# Shaping a nanobody against an acylphosphatase

A glutamate juts from a helix of the acylphosphatase of Lactobacillus selangorensis, beside an exposed β-strand. This helix and strand form the site for a 123-residue nanobody. Every structure and outcome here comes from a model's prediction, not from an experiment.

Target sequence: MKMTQKAVSMKVTGIVQGVGFRWVAQRIANQLHLNGFVRNNPDGTVYTEVVGAEADVNKYIEMISGGPSPSSRVDHVEIHTLNPLPDYKEFKVTF

Starting nanobody: QVQLVESGGGLAKPGGSLRLSCVATGTILRILIAGWYRQAPGKDRELVAEIDSDGSTKYADSVKGRFTISRDDAKNAVYLQMSDLKSEDTAVYYCNIKAMVRSGDVITISNYWGQGTRVTVSS

A model of the two together, with the target as the first chain:
């Protein structure tokens, strides 16, 4: 069976910087075999892109949106489908 | 636009039961997390019960064994069955839904709150 590939960007608003959010996002992405990146934006939001199997991307969306670290609170997420699929080779935390 | 319609509150005697309902209307793709919170006069709002998309539940210690949260995704509905009610359960109860909504080419995830429904438990 063919595994459908999907890529999304997510802009995450809330209490999401200074609370371990990016490091937990990397752990989740690696557990789900997703490539991409996560970074803090100057406006206090977190931005992330992931590419991989559609079911795994959907799971990443769910886990991130639920507030994945104990001190975080996710208030809003804006999601865009990315086309064409980015060619990321790993998942990086960028600065 | 997402709107939450809450019902089922009211007056109960100790030991009684009430069933709260919360129905979300609008262009909802999926409810990710749903829950009930309550606020008694002079107190902070507190989590009562929460249910994830996979059906996993979480309850405040004060309501475990007495309250049951459930969801019906076909109806975009969330329920709280309250049994063995006590005077300390008196509060305004708020439905909260974290939901995925499509707006054109963009998908957003936000929290939505009901206006609250009053539960009064008095002898």
């Amino acid at each position: 069976m063919k595994m459908t590939q999907k890529a999304v960007s997510m802009k995450v608003t809330g209490i999401v910087q200074g609370v371990g959010f990016r490091w937990v996002a990397q752990r989740i992405a690696n557990q789900l075999h997703l490539n991409g990146f996560v970074r803090n934006n100057p406006d206090g939001t977190v931005y992330t892109e992931v590419v991989g199997a559609e079911a795994d991307v959907n799971k990443y969306i769910e886990m991130i949106s639920g507030g994945p670290s104990p001190s975080s609170r996710v208030d809003h997420v804006e999601i865009h489908t990315l086309n064409p699929l980015p060619d990321y080779k790993e998942f990086k935390v960028t600065f | 636009q997402v709107q939450l319609v809450e019902s089922g509150g009211g007056l109960a005697k100790p030991g009684g039961s009430l069933r709260l309902s919360c129905v979300a209307t609008g262009t909802i793709l999926r409810i990710l997390i749903a829950g009930w919170y309550r606020q008694a006069p002079g107190k902070d709002r507190e989590l009562v019960a929460e249910i994830d998309s996979d059906g996993s539940t979480k309850y405040a210690d004060s309501v475990k064994g007495r309250f049951t949260i459930s969801r019906d995704d076909a109806k975009n509905a969330v329920y709280l069955q309250m049994s063995d009610l006590k005077s300390e359960d008196t509060a305004v109860y708020y439905c909260n839904i974290k939901a995925m909504v499509r707006s054109g080419d963009v998908i957003t995830i936000s929290n939505y709150w009901g206006q609250g429904t009053r539960v009064t438990v008095s002898s």

Numbering runs sequentially along each chain, with no antibody scheme. Initially, the binder's S53 in CDR2 hydrogen-bonds to that glutamate, E62, while CDR3 pairs with the strand at target V77 and I79. All changes are in the binder, and each variant is compared with the baseline, the best design so far.

## 1. I109V

In CDR3, I109 rests against target S65, V77 and I79. If it alone is shortened to valine, how does predicted affinity compare?

It is higher, and I109V becomes the baseline. Valine keeps the backbone pairing with V77 and adds a hydrogen bond involving the backbone at target H76, while binder R30 gains contact with E62. A smaller branched side chain may let the strands sit closer.

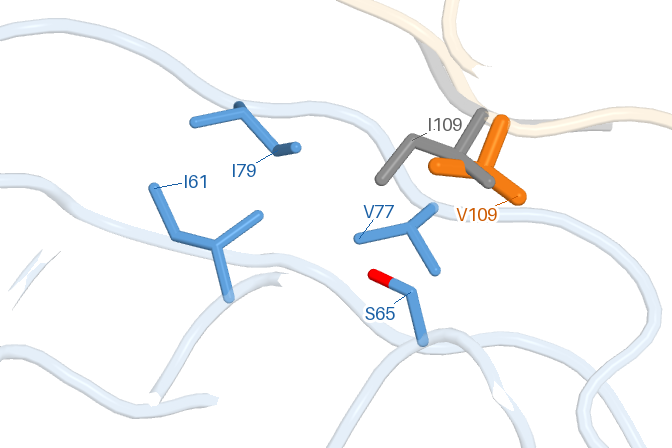
I109V near target I61, S65, V77 and I79, with the old side chain gray, the new one orange and target residues blue. The close-ups each come from a single predicted structure, whose polar contacts are dashed; the text counts only contacts that most of the models share.

## 2. L32Y+K98L+I107L

L32 in CDR1 touches target S65. In CDR3, K98 hydrogen-bonds to the backbone of S65 and V74, and I107 pairs with I79. Is this variant predicted to bind more tightly?

Yes, and all three changes carry forward. Y32 lies against target I61 and E62, L98 meets S65, and L107 preserves the I79 contacts. Binder D52 gains a salt bridge to K59, though R30 loses its bridge to E62. Broader coverage of the helix may help, but no single change can be credited.

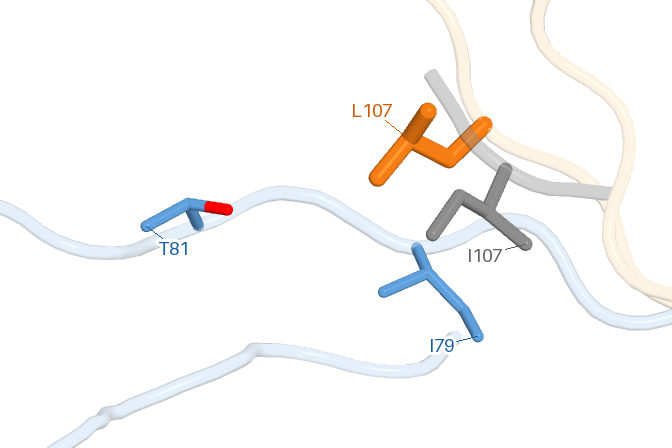
I107L beside target I79 and T81.

## 3. Y32G+T108V

Y32 covers target I61 and E62, and T108 in CDR3 leans on H76. What affinity change is expected?

A large decrease. G32 only grazes E62, and V108 makes little contact with H76 or V77. Losing the aromatic ring plausibly uncovers the helix, although the valine may share the blame.

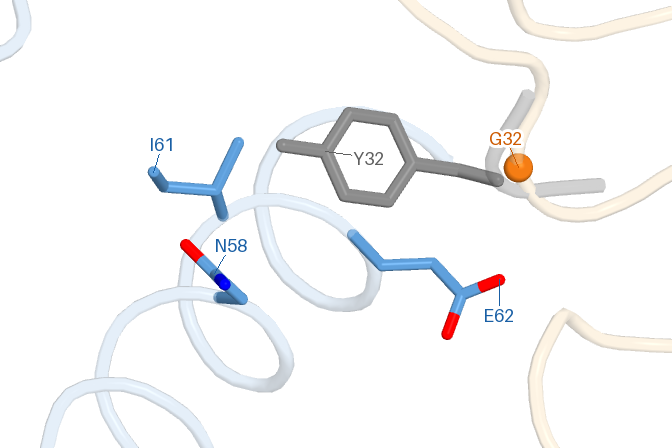
Y32G with target N58, I61 and E62.

## 4. T108M+S110T

T108 touches target H76, while its CDR3 neighbor S110 only brushes D75 and H76. With methionine and threonine here, how does predicted affinity compare?

It is higher, and both changes join the baseline. M108 stretches across H76, V77 and E78, while T110 contacts H76 and hydrogen-bonds to the D75 backbone. Together they seem to cover the strand more fully.

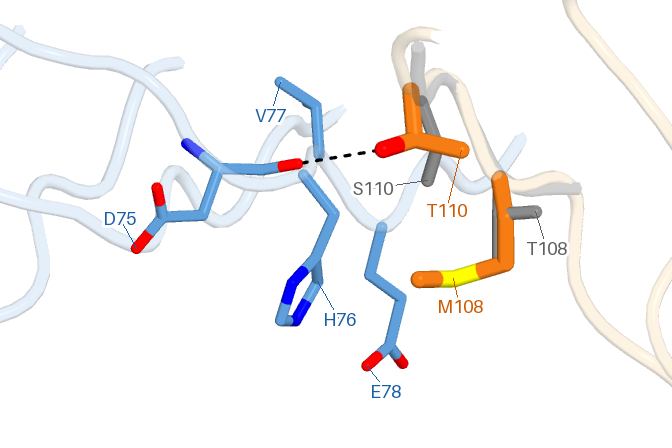
T108M+S110T along target D75, H76, V77 and E78.

## 5. L107G+M108S+T110Y

These CDR3 residues line the target strand: L107 at I79, M108 from H76 to E78, and T110 at D75 and H76. Does the model favor this variant?

No, predicted binding is far weaker. G107 retains only backbone pairing, S108 just hydrogen-bonds to H76, and Y110 touches H76 without the bond to D75. Backbone pairing apparently needs support from the side chains.

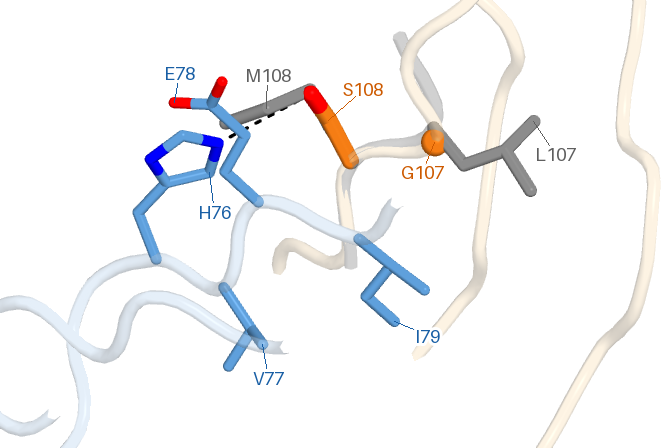
L107G+M108S opposite target H76, V77, E78 and I79.

## 6. R30H+D52N

R30 in CDR1 touches target N58. D52 in CDR2 forms a salt bridge with K59 but also sits near the like-charged E62. What is the expected effect on affinity?

A decrease. H30 finds no lasting contact, and N52 merely skims E62. Any relief from repulsion seems too small to repay the lost salt bridge and N58 contact.

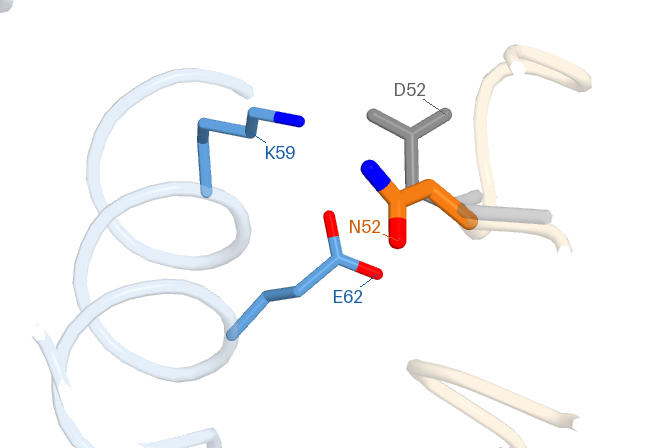
D52N near target K59 and E62.

## 7. I33R+L98M

I33 in CDR1 lies against target E62, and L98 against S65. Imagine arginine and methionine in their places: how does predicted affinity compare?

It is lower, and the binder shifts position. R33 forms a salt bridge with target D75 and bonds to the V74 backbone, but crowds the positive R73. M98 also moves to D75. The new contacts probably fail to offset the loss of the binder's Y32 from I61 and D52 from K59.

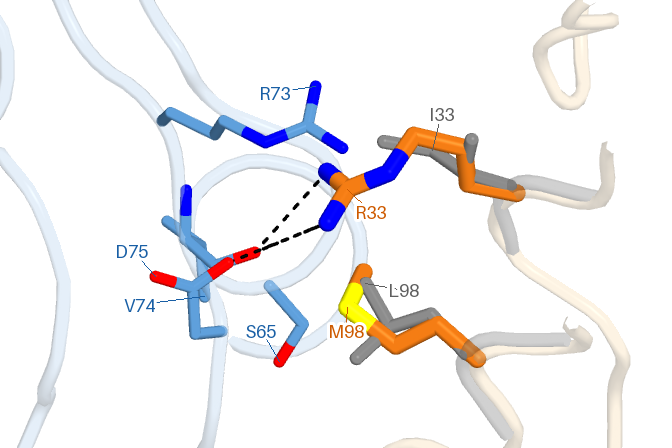
I33R+L98M with target S65, R73, V74 and D75, the old binder laid onto the new pose.

## 8. I33Q+V106G

I33 touches target E62, and V106 in CDR3 touches E78 and H80. Is tighter binding predicted?

No, it is about the same, and the baseline stays. Q33 keeps contact with E62 and adds a backbone hydrogen bond there. G106 hardly reaches the target, and binder M108 slips off V77 and E78. Either both changes are tolerated or a gain hides a loss.

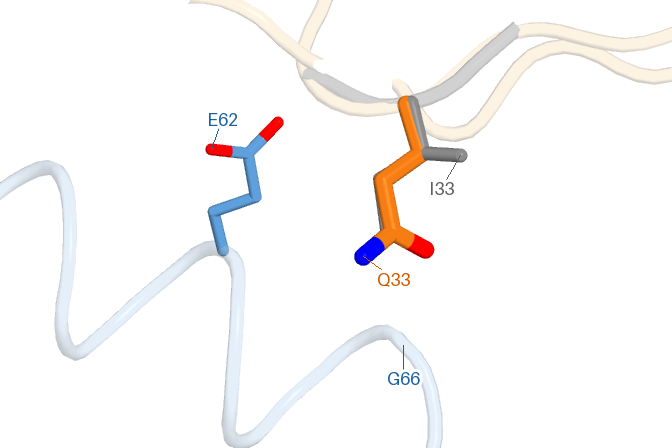
I33Q beside target E62 and G66.

## 9. R30K+D54P+V109G

R30 meets target N58, D54 in CDR2 bridges to K59, and V109 sits between S65 and I79 while pairing with V77. What affinity change is expected?

A large decrease. The model cannot place this binder reliably, so its contacts are unknown. Proline removes a charge and constrains CDR2, and glycine may loosen the paired strand, but the cause remains uncertain.

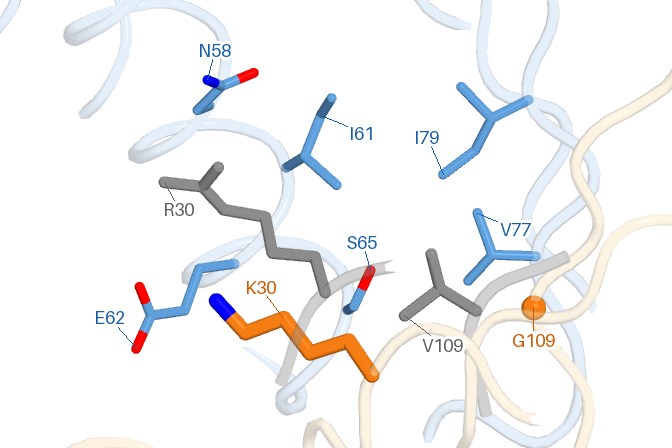
V109G and R30K with target N58, I61, E62, S65, V77 and I79.

## 10. D54E

D54 pairs its charge with target K59 and lies close to E62. If only this side chain is lengthened, how does predicted affinity compare?

It is roughly unchanged, and D54 stays. Glutamate keeps the salt bridge and avoids the close approach to E62. Either acid appears to serve.

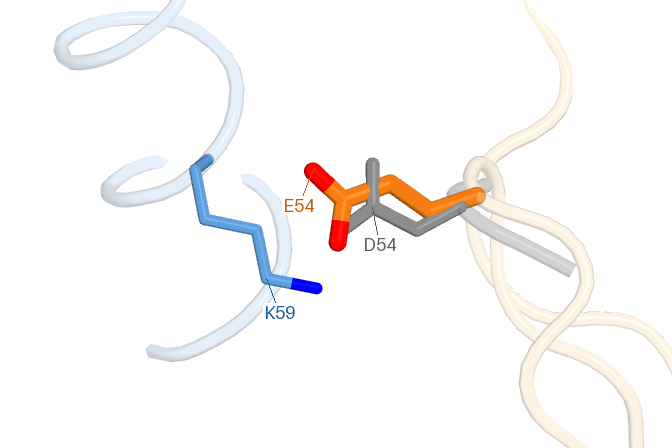
D54E next to target K59.

## 11. I33H

I33 sets its hydrophobic side chain against target E62. Is the histidine variant predicted to bind more tightly?

No, less tightly. H33 has a backbone hydrogen bond with E62 but loses the packing there. A rigid ring may fit this spot less well than isoleucine.

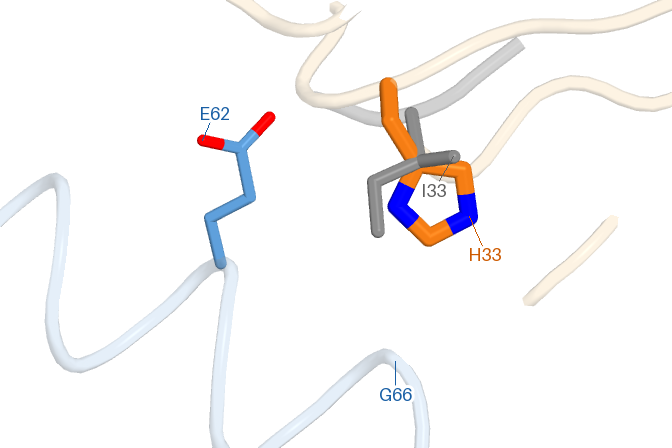
I33H near target E62 and G66.

## 12. V109T

V109 nestles against target S65 and I79. What affinity change is expected from threonine, similar in shape but polar?

A decrease. T109 still pairs with V77 and now hydrogen-bonds to S65, but loses the packing against S65 and I79. The groove between helix and strand seems to prefer a methyl to a hydroxyl.

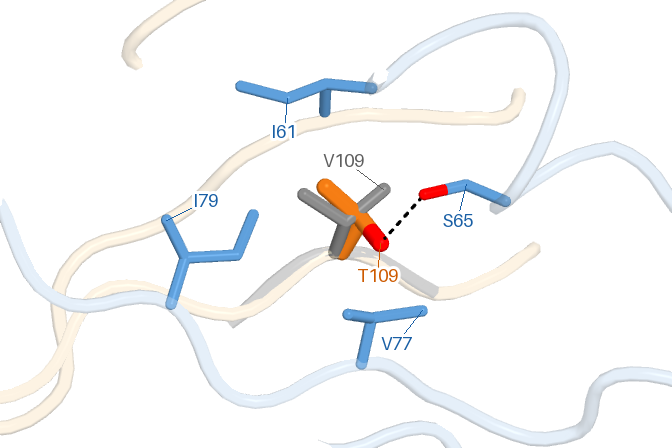
V109T among target I61, S65, V77 and I79.

## 13. D52I+L107R

D52 bridges to target K59, and L107 lies along I79. With isoleucine and arginine instead, how does predicted affinity compare?

It is lower. R107 keeps the I79 contacts and adds a hydrogen bond to target T81, whereas I52 scarcely meets K59 or E62. The missing salt bridge is the likelier cause, as in variant 6, though neither variant isolates it.

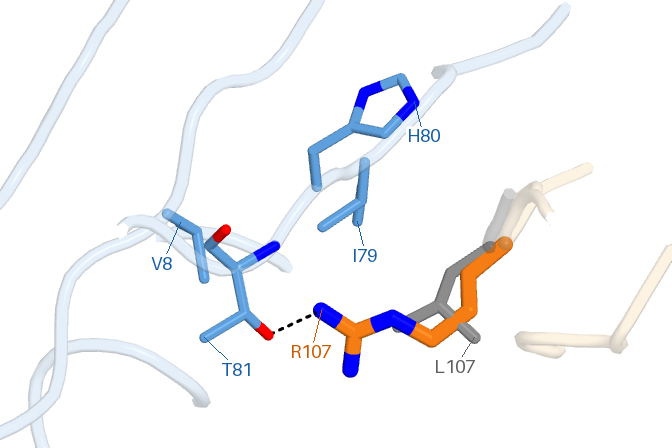
L107R with target V8, I79, H80 and T81.

## 14. S53D

S53 hydrogen-bonds to target E62 through both side chain and backbone. Does the model favor aspartate here?

No, predicted binding is far weaker. The hydrogen bonds vanish, D53 faces the like charge of E62, and binder D54 loses its bridge to K59. Replacing a donor with an acid probably pushes CDR2 off the helix.

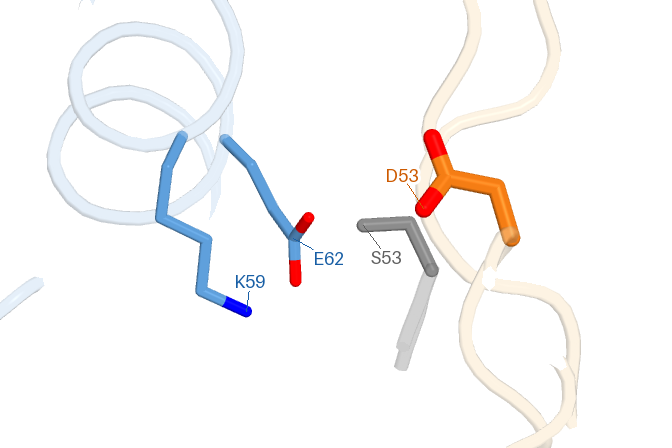
S53D facing target K59 and E62.

## 15. V106I+V109I+T110A

V106 touches target E78 and H80, V109 touches S65 and I79, and T110 bonds to the D75 backbone. What affinity change is expected?

A large decrease. I106 loses H80, I109 loses S65, and A110 cannot make the hydrogen bond. Binder L107 also loses its packing against I79. Extra bulk at 109 may unsettle the strand, consistent with variant 1, but the other changes could contribute.

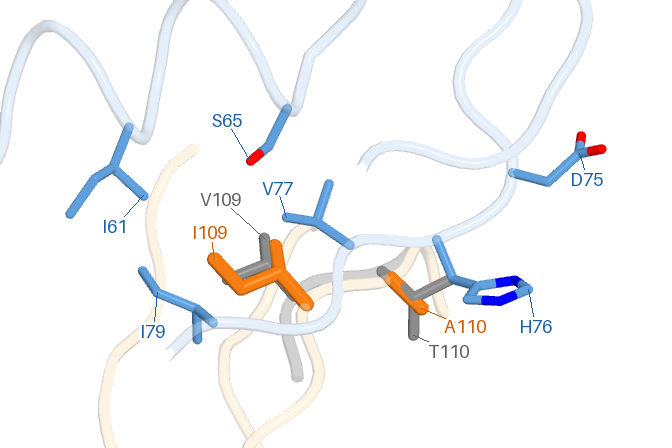
V109I+T110A with target I61, S65, D75, H76, V77 and I79.

## 16. I33Y

I33 rests on target E62. If it alone becomes tyrosine, how does predicted affinity compare?

It is lower. Y33 has a backbone hydrogen bond with E62, but its packing moves to target G66. As with histidine, a ring seems a poor substitute for isoleucine against the glutamate.

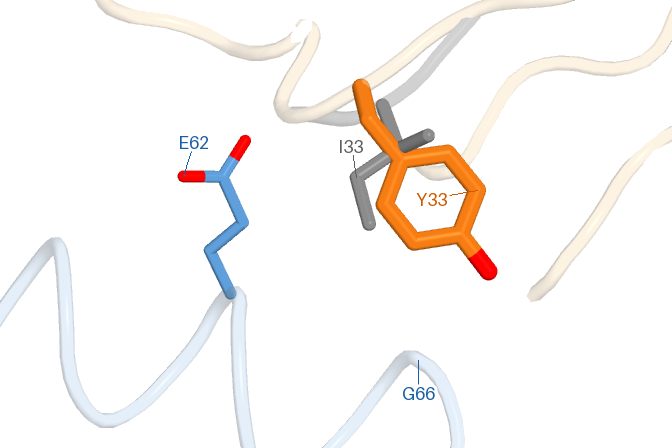
I33Y beside target E62 and G66.

## What does this target want from a binder?

The best design is variant 4, carrying L32Y+K98L+I107L+T108M+V109 after the I109V change, together with S110T. It is predicted to bind far better than the start, with a confidently modelled interface.

Final nanobody: QVQLVESGGGLAKPGGSLRLSCVATGTILRIYIAGWYRQAPGKDRELVAEIDSDGSTKYADSVKGRFTISRDDAKNAVYLQMSDLKSEDTAVYYCNILAMVRSGDVLMVTNYWGQGTRVTVSS

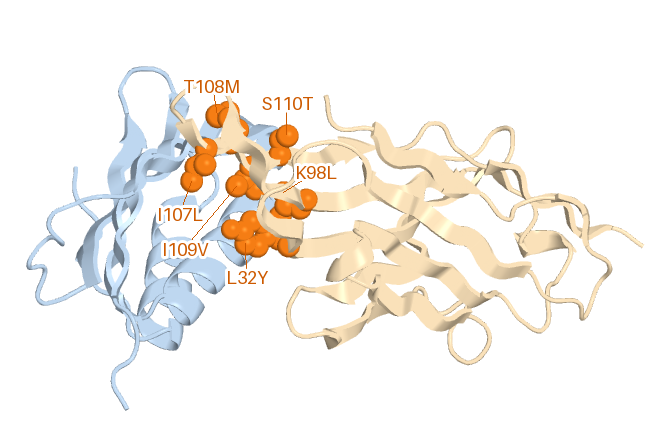
The final complex, with the target pale blue, the binder pale orange and side chains that differ from the start as orange spheres.

Along the target strand, the predictions favor CDR3 backbone pairing with V77 and I79, supported by well-fitted side chains. Binder position 109 does best with valine, ahead of both the larger isoleucine and the polar threonine. Leucine at 107 against I79, methionine at 108 across H76 to E78, and threonine at 110 bonding to D75 are favored too, though tested only in combinations.

On the helix, the predictions favor serine at binder position 53 as a hydrogen-bond donor to E62, flanked by acids at 52 and 54 that reach K59. Tyrosine at 32, isoleucine at 33 and leucine at 98 cover target I61, E62 and S65, with the evidence for 32 and 98 coming from combined changes.

The predictions argue against an acid at 53, rings at 33, and combinations that strip the side chain from 32, 107 or 109. They also suggest that a new hydrogen bond seldom repays the packing or salt bridge given up for it.